Substitutions in a minibinder against a Rhizobium SIS domain-containing protein

Target, the SIS domain-containing protein: MTTAQNSARLIIEMRSLAKDLFATGINALSLAGSGNVHFHPRMAQLACLDAVRSAAFQYFQTVLVTHSTIAEDASFSASKLLELAEGAGTIDGAVAIVNGRIQKGPCNNRLALSFALAAAKARLHRPWIFLSGTTGHREHRYHSAGALVDAGTCPWIWPLGKQADDLPVDLLPLLADAGGLLMADAAASYAMNIDLILLA

Starting minibinder: MKKDGFIIVNDPDLKLQAQAEVDVQDDKYIVTATDDKGKIRTIIIPKEDAEPLFVDPEHGLTSHVVTKDGKIAISLIVNYSAQ

A model of the two together, with the target as the first chain:
Amino acid sequence: MTTAQNSARLIIEMRSLAKDLFATGINALSLAGSGNVHFHPRMAQLACLDAVRSAAFQYFQTVLVTHSTIAEDASFSASKLLELAEGAGTIDGAVAIVNGRIQKGPCNNRLALSFALAAAKARLHRPWIFLSGTTGHREHRYHSAGALVDAGTCPWIWPLGKQADDLPVDLLPLLADAGGLLMADAAASYAMNIDLILLA
Amino acid sequence: MKKDGFIIVNDPDLKLQAQAEVDVQDDKYIVTATDDKGKIRTIIIPKEDAEPLFVDPEHGLTSHVVTKDGKIAISLIVNYSAQ
Repeated sequence: MTTAQNSARLIIEMRSLAKDLFATGINALSLAGSGNVHFHPRMAQLACLDAVRSAAFQYFQTVLVTHSTIAEDASFSASKLLELAEGAGTIDGAVAIVNGRIQKGPCNNRLALSFALAAAKARLHRPWIFLSGTTGHREHRYHSAGALVDAGTCPWIWPLGKQADDLPVDLLPLLADAGGLLMADAAASYAMNIDLILLA
Repeated sequence: MKKDGFIIVNDPDLKLQAQAEVDVQDDKYIVTATDDKGKIRTIIIPKEDAEPLFVDPEHGLTSHVVTKDGKIAISLIVNYSAQ
């Protein structure tokens, strides 16, 4: 089996793990948000991120968690997430970076594609997966929760938008063609956004 | 003194995520939660084993962790806010 074939298998496994971590967060959010009279949004959000953290430590030697809302601009937000990924590049063993966004921030699809473009330009060394998804509603065309992208996504989008500013307004068909739609069966009634960066 | 909470157990022998009632005593947390099969679980966590990982004083929330073999086995969120 070639080095390219081993890398492709690793990416498939990492994509599956990212979806499992995302599903774990949704389940915790649903359980913390379900029940009787008093929904506590902060406890539910914390439960979501704590569940993802706990699950990620089953697979990753280092897990970094942020709870802060990042800026609304997708390119700037992607650059900040890339800085975290680059900073983690010197850490031995696999790394998971988890970011929870409580307030509405940049569009998950645009954030993910902006990250993929930025990571390609920076030539991020380690194999990586980027997930950005909502725990709540699914969009009506593809029923996706957001985006799940990797280094292989960039060649699909580069001819259409050479920089994040050049990307079309409607990113759903582009992500569908690139295989970058995040499909998730579960959804919580309370929506928050989860961003995951997995480094092998 | 009983508080609202949330418990996450991620152990090969027990997987549990649930809203919980947390009896905060001087030296321990007595956590009561119902699992996904409807069985009531009681988990006793000595405070010496529970490391505070995240404190949100604005909302009265503290997240605690119990590690086992370098992994998080239990995460416990306690809501100290007045009800």

All structures and binding effects here are computed predictions that only experiments could confirm.

1. K71L gives a much poorer predicted binder than the starting sequence. The binder's K71 rests against target Q58 from a loop, and with leucine the complex cannot be modelled reliably. A long, charged side chain may suit this polar spot better than a hydrophobic one.

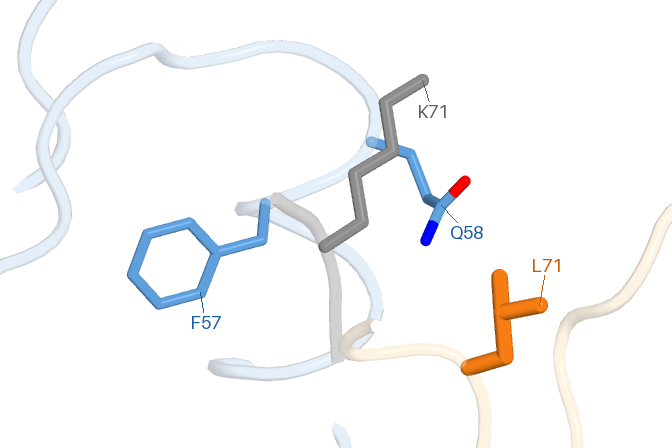
K71L overlaid on the parent pose near target F57 and Q58, with the old side chain gray, the new one orange and target residues blue. Dashes in these pictures mark polar contacts in a single prediction; the text goes by what most predictions agree on, which may be fewer bonds.

2. With N10H, Q17F and S63H, computed binding drops sharply. In the parent sequence, N10 meets target Q58, Q17 grazes the helix around target A28, and S63 hydrogen-bonds to target D50. The three new rings may crowd the interface, but no dependable binding arrangement emerges to show this.

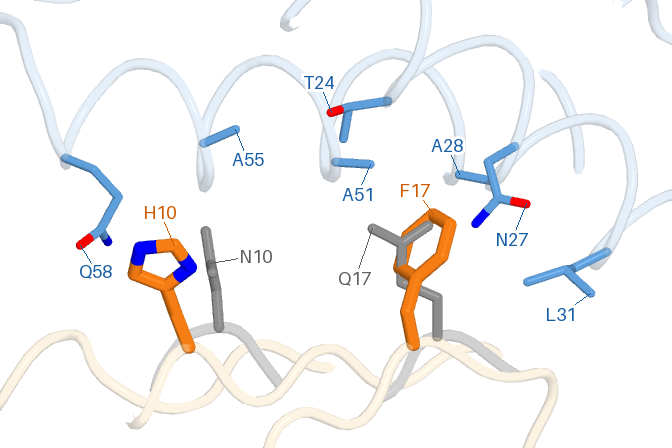
Q17F and N10H overlaid on the parent pose near target A28, L31 and Q58.

3. N10Q, L53V and D56S make a far poorer predicted binder. The original residues touch target Q58, R53 and, faintly, R42, respectively. The design's placement on the target is uncertain, and no single substitution can be blamed.

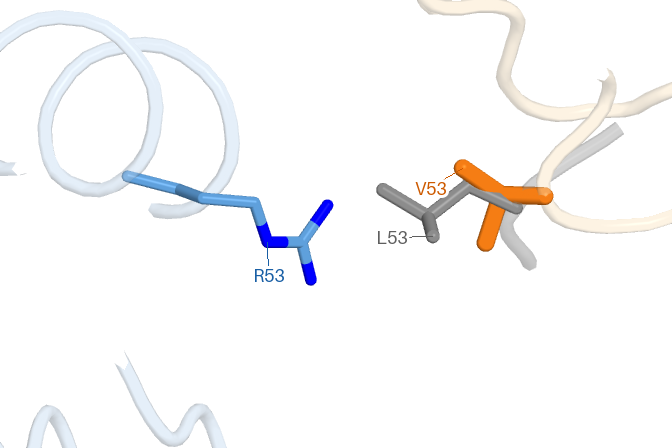
L53V overlaid on the parent pose beside target R53.

4. P57E, I74T and N79D give a better predicted binder, which becomes the parent sequence. Binder E57, like the proline, makes no lasting contact, T74 just reaches target R53, and D79 keeps the contact with target M43. Elsewhere, binder I8 gains target A47 and binder L61 gains target L46, while a few contacts disappear. Subtle reseating may explain the gain, for which the substitutions share credit.

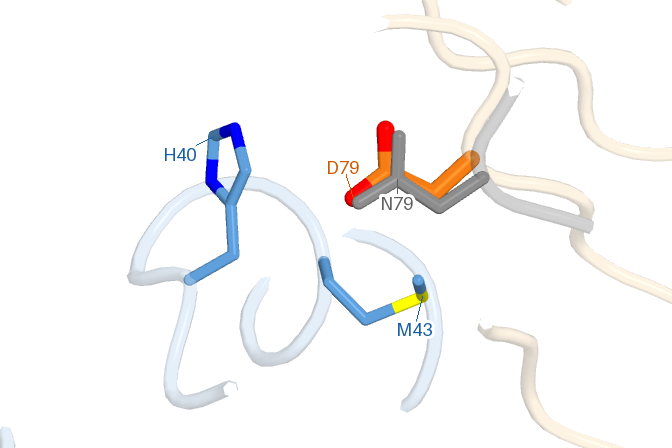
N79D beside target H40 and M43.

5. N10L, H59E and L61S send computed binding far down. In the new parent, N10 hydrogen-bonds to target S54 and Q58, H59 lies against target H40 and R42, and L61 covers target R42, M43 and L46. No reliable complex is predicted, perhaps because both polar bonding and hydrophobic cover are reduced.

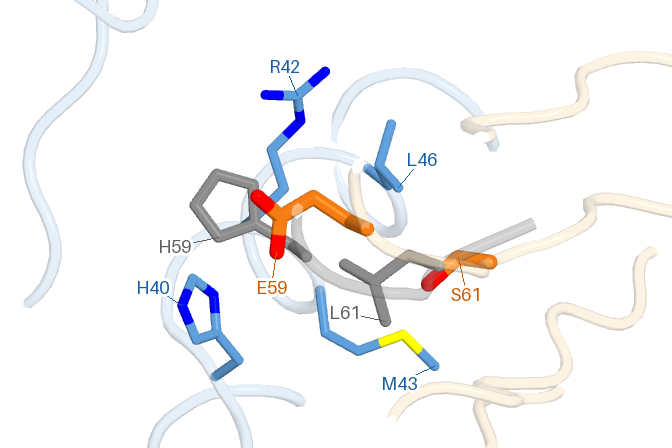
L61S and H59E near target H40, R42, M43 and L46.

6. I8F alone yields a much poorer predicted binder. From the binder's first strand, I8 fits against target A47, D50 and A51. Small alanines let a partner come close to the helix backbone, so phenylalanine is probably too large, although the design's position is too uncertain to confirm a clash.

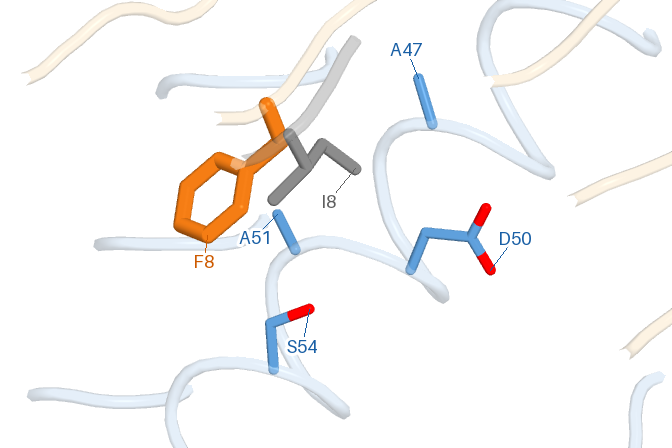
I8F among target A47, D50, A51 and S54.

7. After N10L, F54W and S75A, computed binding is far lower. The parent's F54 sits against target L46 and H67, and its S75 hydrogen-bonds to target R53. The design enlarges that ring and removes the polar groups of binder N10 and S75. It finds no convincing fit, and the cause stays unresolved.

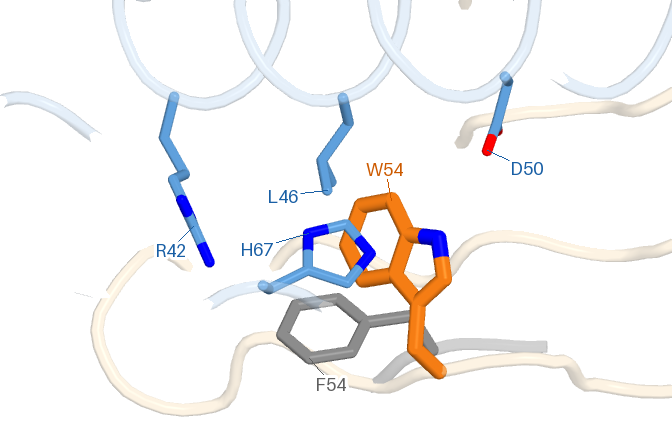
F54W overlaid on the parent pose near target R42, L46, D50 and H67.

8. N10Q, V65I and T74V produce a much poorer predicted binder. Binder Q10 only brushes target S54, A55 and Q58, without the asparagine's hydrogen bonds, while binder I65 and V74 both lose touch with target R53. An amide one carbon longer may miss its partners, though the other two substitutions could matter as much.

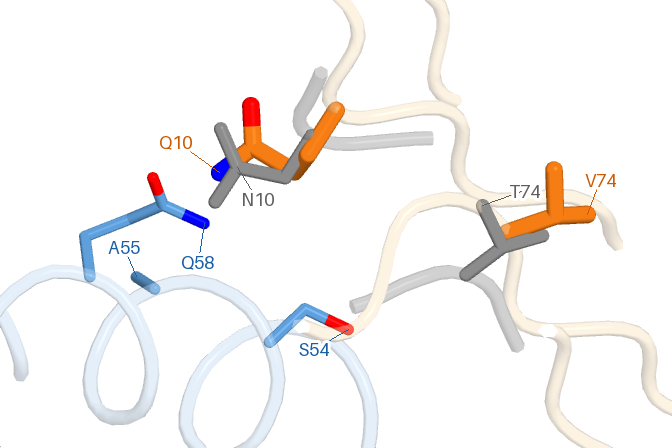
N10Q and T74V, shown with target S54, A55 and Q58.

9. Computed binding falls steeply with I77E. Binder I77 lies on the hydrophobic patch of target M43, L46 and A47, and the glutamate design has no well-defined placement. Burying a negative charge there, close to target D50, is likely to be costly.

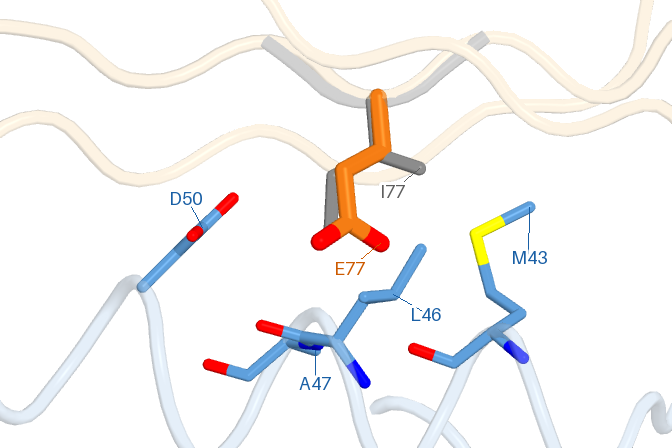
I77E overlaid on the parent pose among target M43, L46, A47 and D50.

10. D4G, Q19L and A73I result in a far poorer predicted binder. Binder Q19 hydrogen-bonds to the backbone of target L31, A32 and S34, whereas leucine merely leans on A32. Binder G4 gives up target H38, and I73 loses a backbone hydrogen bond to target S54. The missing bonds plausibly contribute, since backbone groups at a helix end need polar partners.

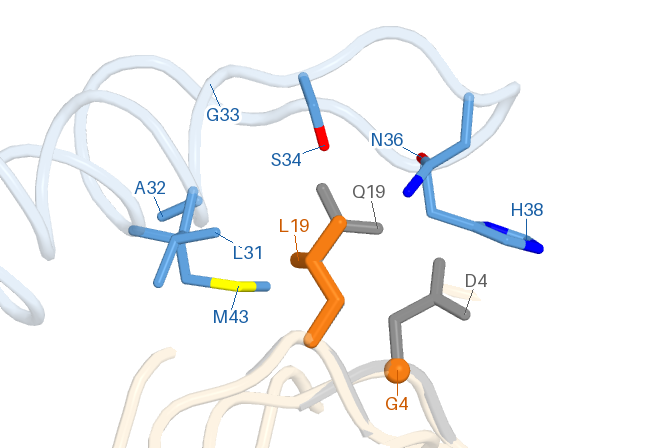
Q19L and D4G near target L31, A32, S34 and H38.

11. With N10I, Q19E and A73L, computed binding goes down a long way, and the complex cannot be placed with confidence. All three parent residues hydrogen-bond to the target. Glutamate has the shape of binder Q19 but cannot donate a hydrogen bond to backbone carbonyls, which may be part of the problem.

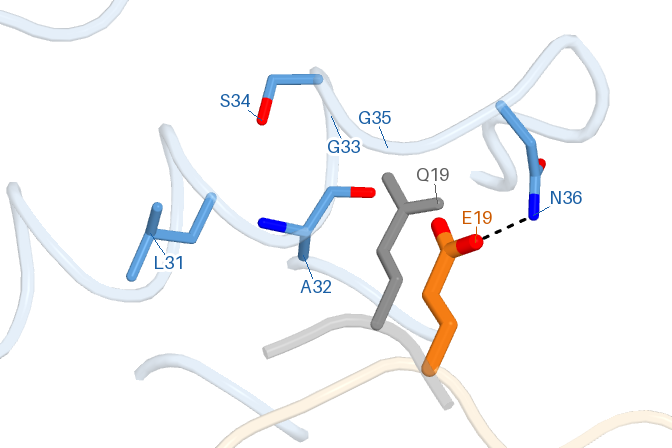
Q19E beside the target stretch from L31 to N36.

12. D56L makes a much poorer predicted binder. The parent's D56 forms a salt bridge with target R42, and leucine trades it for contact with target L46. The added hydrophobic contact apparently does not repay the lost charge pairing.

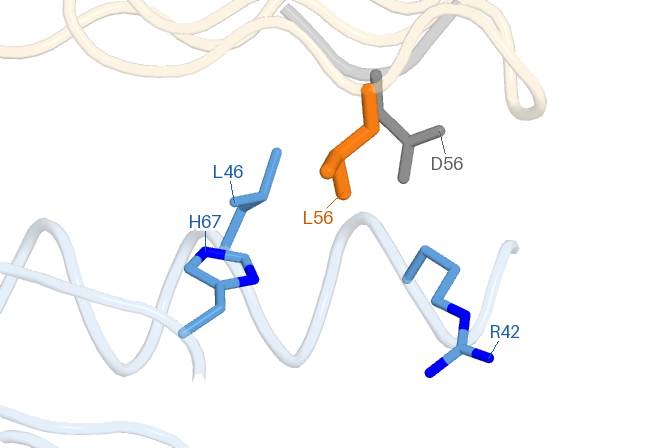
D56L near target R42, L46 and H67.

13. Q17M raises computed binding, and this design becomes the parent sequence. Where binder Q17 only skims the surface, methionine settles against target N27, A28 and L31. Binder Q19 also gains contact with target A32, although binder I8 and H59 slip away from target A47 and H40, respectively. A flexible, nonpolar side chain seems to fill this largely hydrophobic site better than an amide.

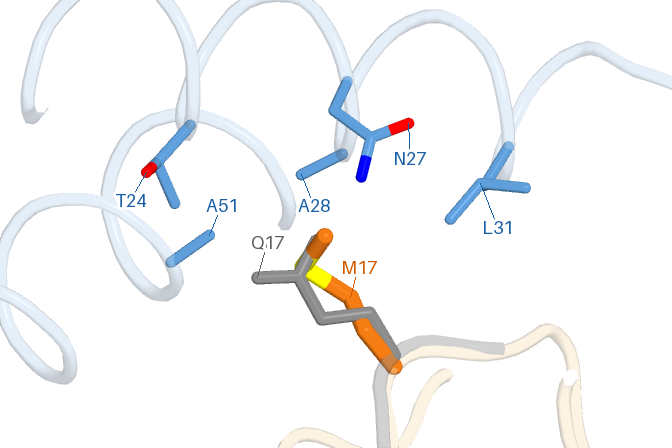
Q17M among target T24, N27, A28, L31 and A51.

14. I77S is a far poorer predicted binder than the new parent. The serine still touches target M43 and L46 and adds a hydrogen bond to target D50, but it loses target A47, and binder L61 loses target L46. Together with I77E, this suggests that the patch needs hydrophobic bulk more than a polar partner.

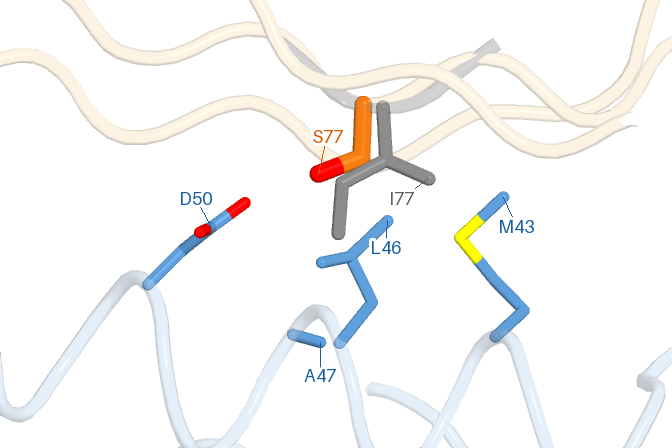
I77S among target M43, L46, A47 and D50.

15. S75D, I77L and D79L lower computed binding greatly, leaving no trustworthy complex. In the parent, these neighbours along one strand span target M43 to R53. Aspartate at binder position 75 could repel target D50, and leucine branches differently from isoleucine, but the effects cannot be separated.

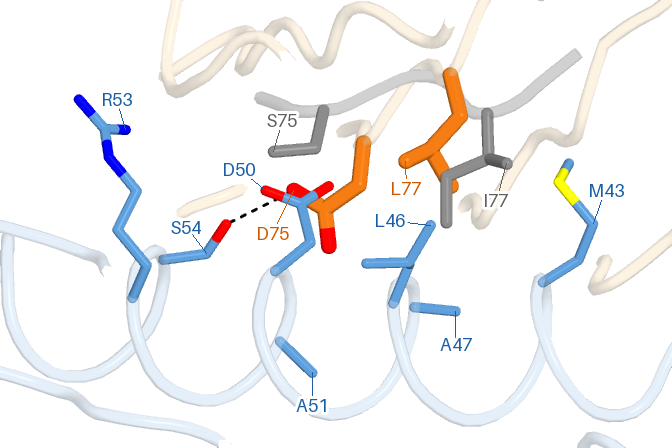
I77L and S75D along the target helix from M43 to S54.

16. D56N gives a much poorer predicted binder. In this parent, D56 only just reaches target R42, and asparagine has no lasting contact. The backbone hydrogen bonds from binder I72 and A73 to target R53 and S54 also vanish. Since asparagine keeps the size but drops the charge, this result and D56L both point to electrostatic attraction.

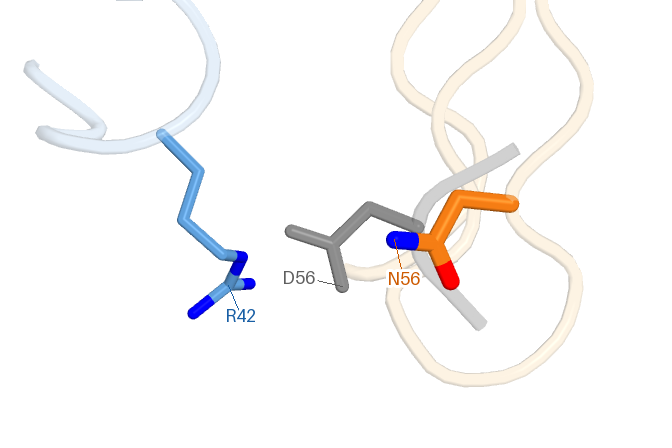
D56N beside target R42.

17. Computed binding goes far down with N10Y. Binder N10 hydrogen-bonds to target Q58, whereas tyrosine only grazes target A55, and the backbone bonds from binder I72 and A73 are lost again. Every replacement tried at this position is larger than asparagine, so the site may favor a compact polar group, though only tyrosine is tested alone.

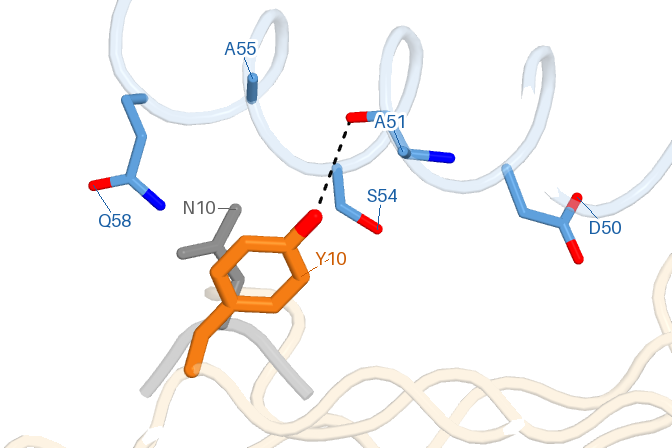
N10Y near target S54, A55 and Q58.

18. D4K, S63G and I72V yield a much poorer predicted binder. Binder K4 picks up target V37, but G63 cannot keep the serine's hydrogen bond to target D50. Binder V72 still touches target F57, yet the backbone bonds from binder positions 72 and 73 disappear. These losses may outweigh the new contact, with no one substitution isolated as the cause.

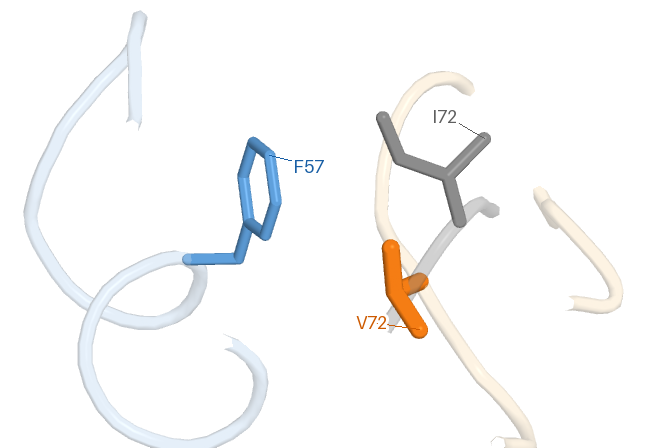
I72V beside target F57.

The best design is design 13, a far better predicted binder than the start, with a confidently modelled interface. It carries Q17M, P57E, I74T and N79D.

Final minibinder: MKKDGFIIVNDPDLKLMAQAEVDVQDDKYIVTATDDKGKIRTIIIPKEDAEPLFVDEEHGLTSHVVTKDGKIATSLIVDYSAQ

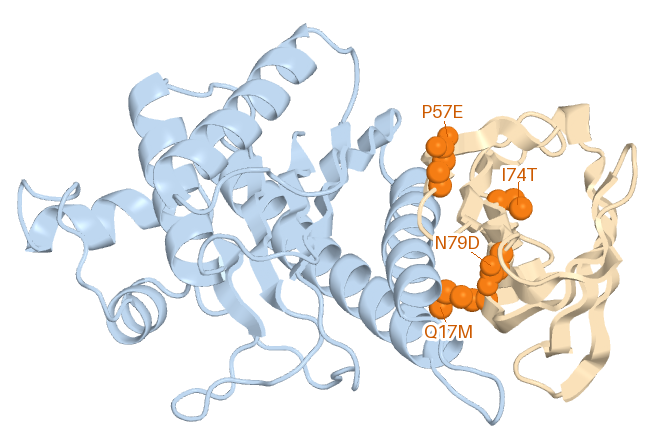
The final complex, with the target pale blue, the binder pale orange and the side chains that differ from the start as orange spheres.

Against this target, the predictions favor binder strands that lay well-fitted hydrophobic side chains across its helices. Binder I77 and L61 cover target M43 and L46, with F54 alongside at target L46 and H67. Binder F6 and I8 cover the alanine-rich surface of target A32, A47 and A51. At binder position 17, methionine is preferred to glutamine against target N27, A28 and L31.

Around this core, the modelled interface relies on polar partners, although several are changed only in combination. Binder N10 bonds to target Q58, and binder Q19 to the backbone of target L31, A32 and S34. The small hydroxyls of binder S63 and S75 serve target D50 and R53, and the backbone of binder I72 and A73 holds target R53 and S54. The predictions also favor keeping the charged binder residues D56, near target R42, and K71.

The substitutions they disfavor most clearly are an aromatic ring at binder position 8 or 10, a charged or small polar residue at 77, loss of the negative charge at 56, and leucine at 71.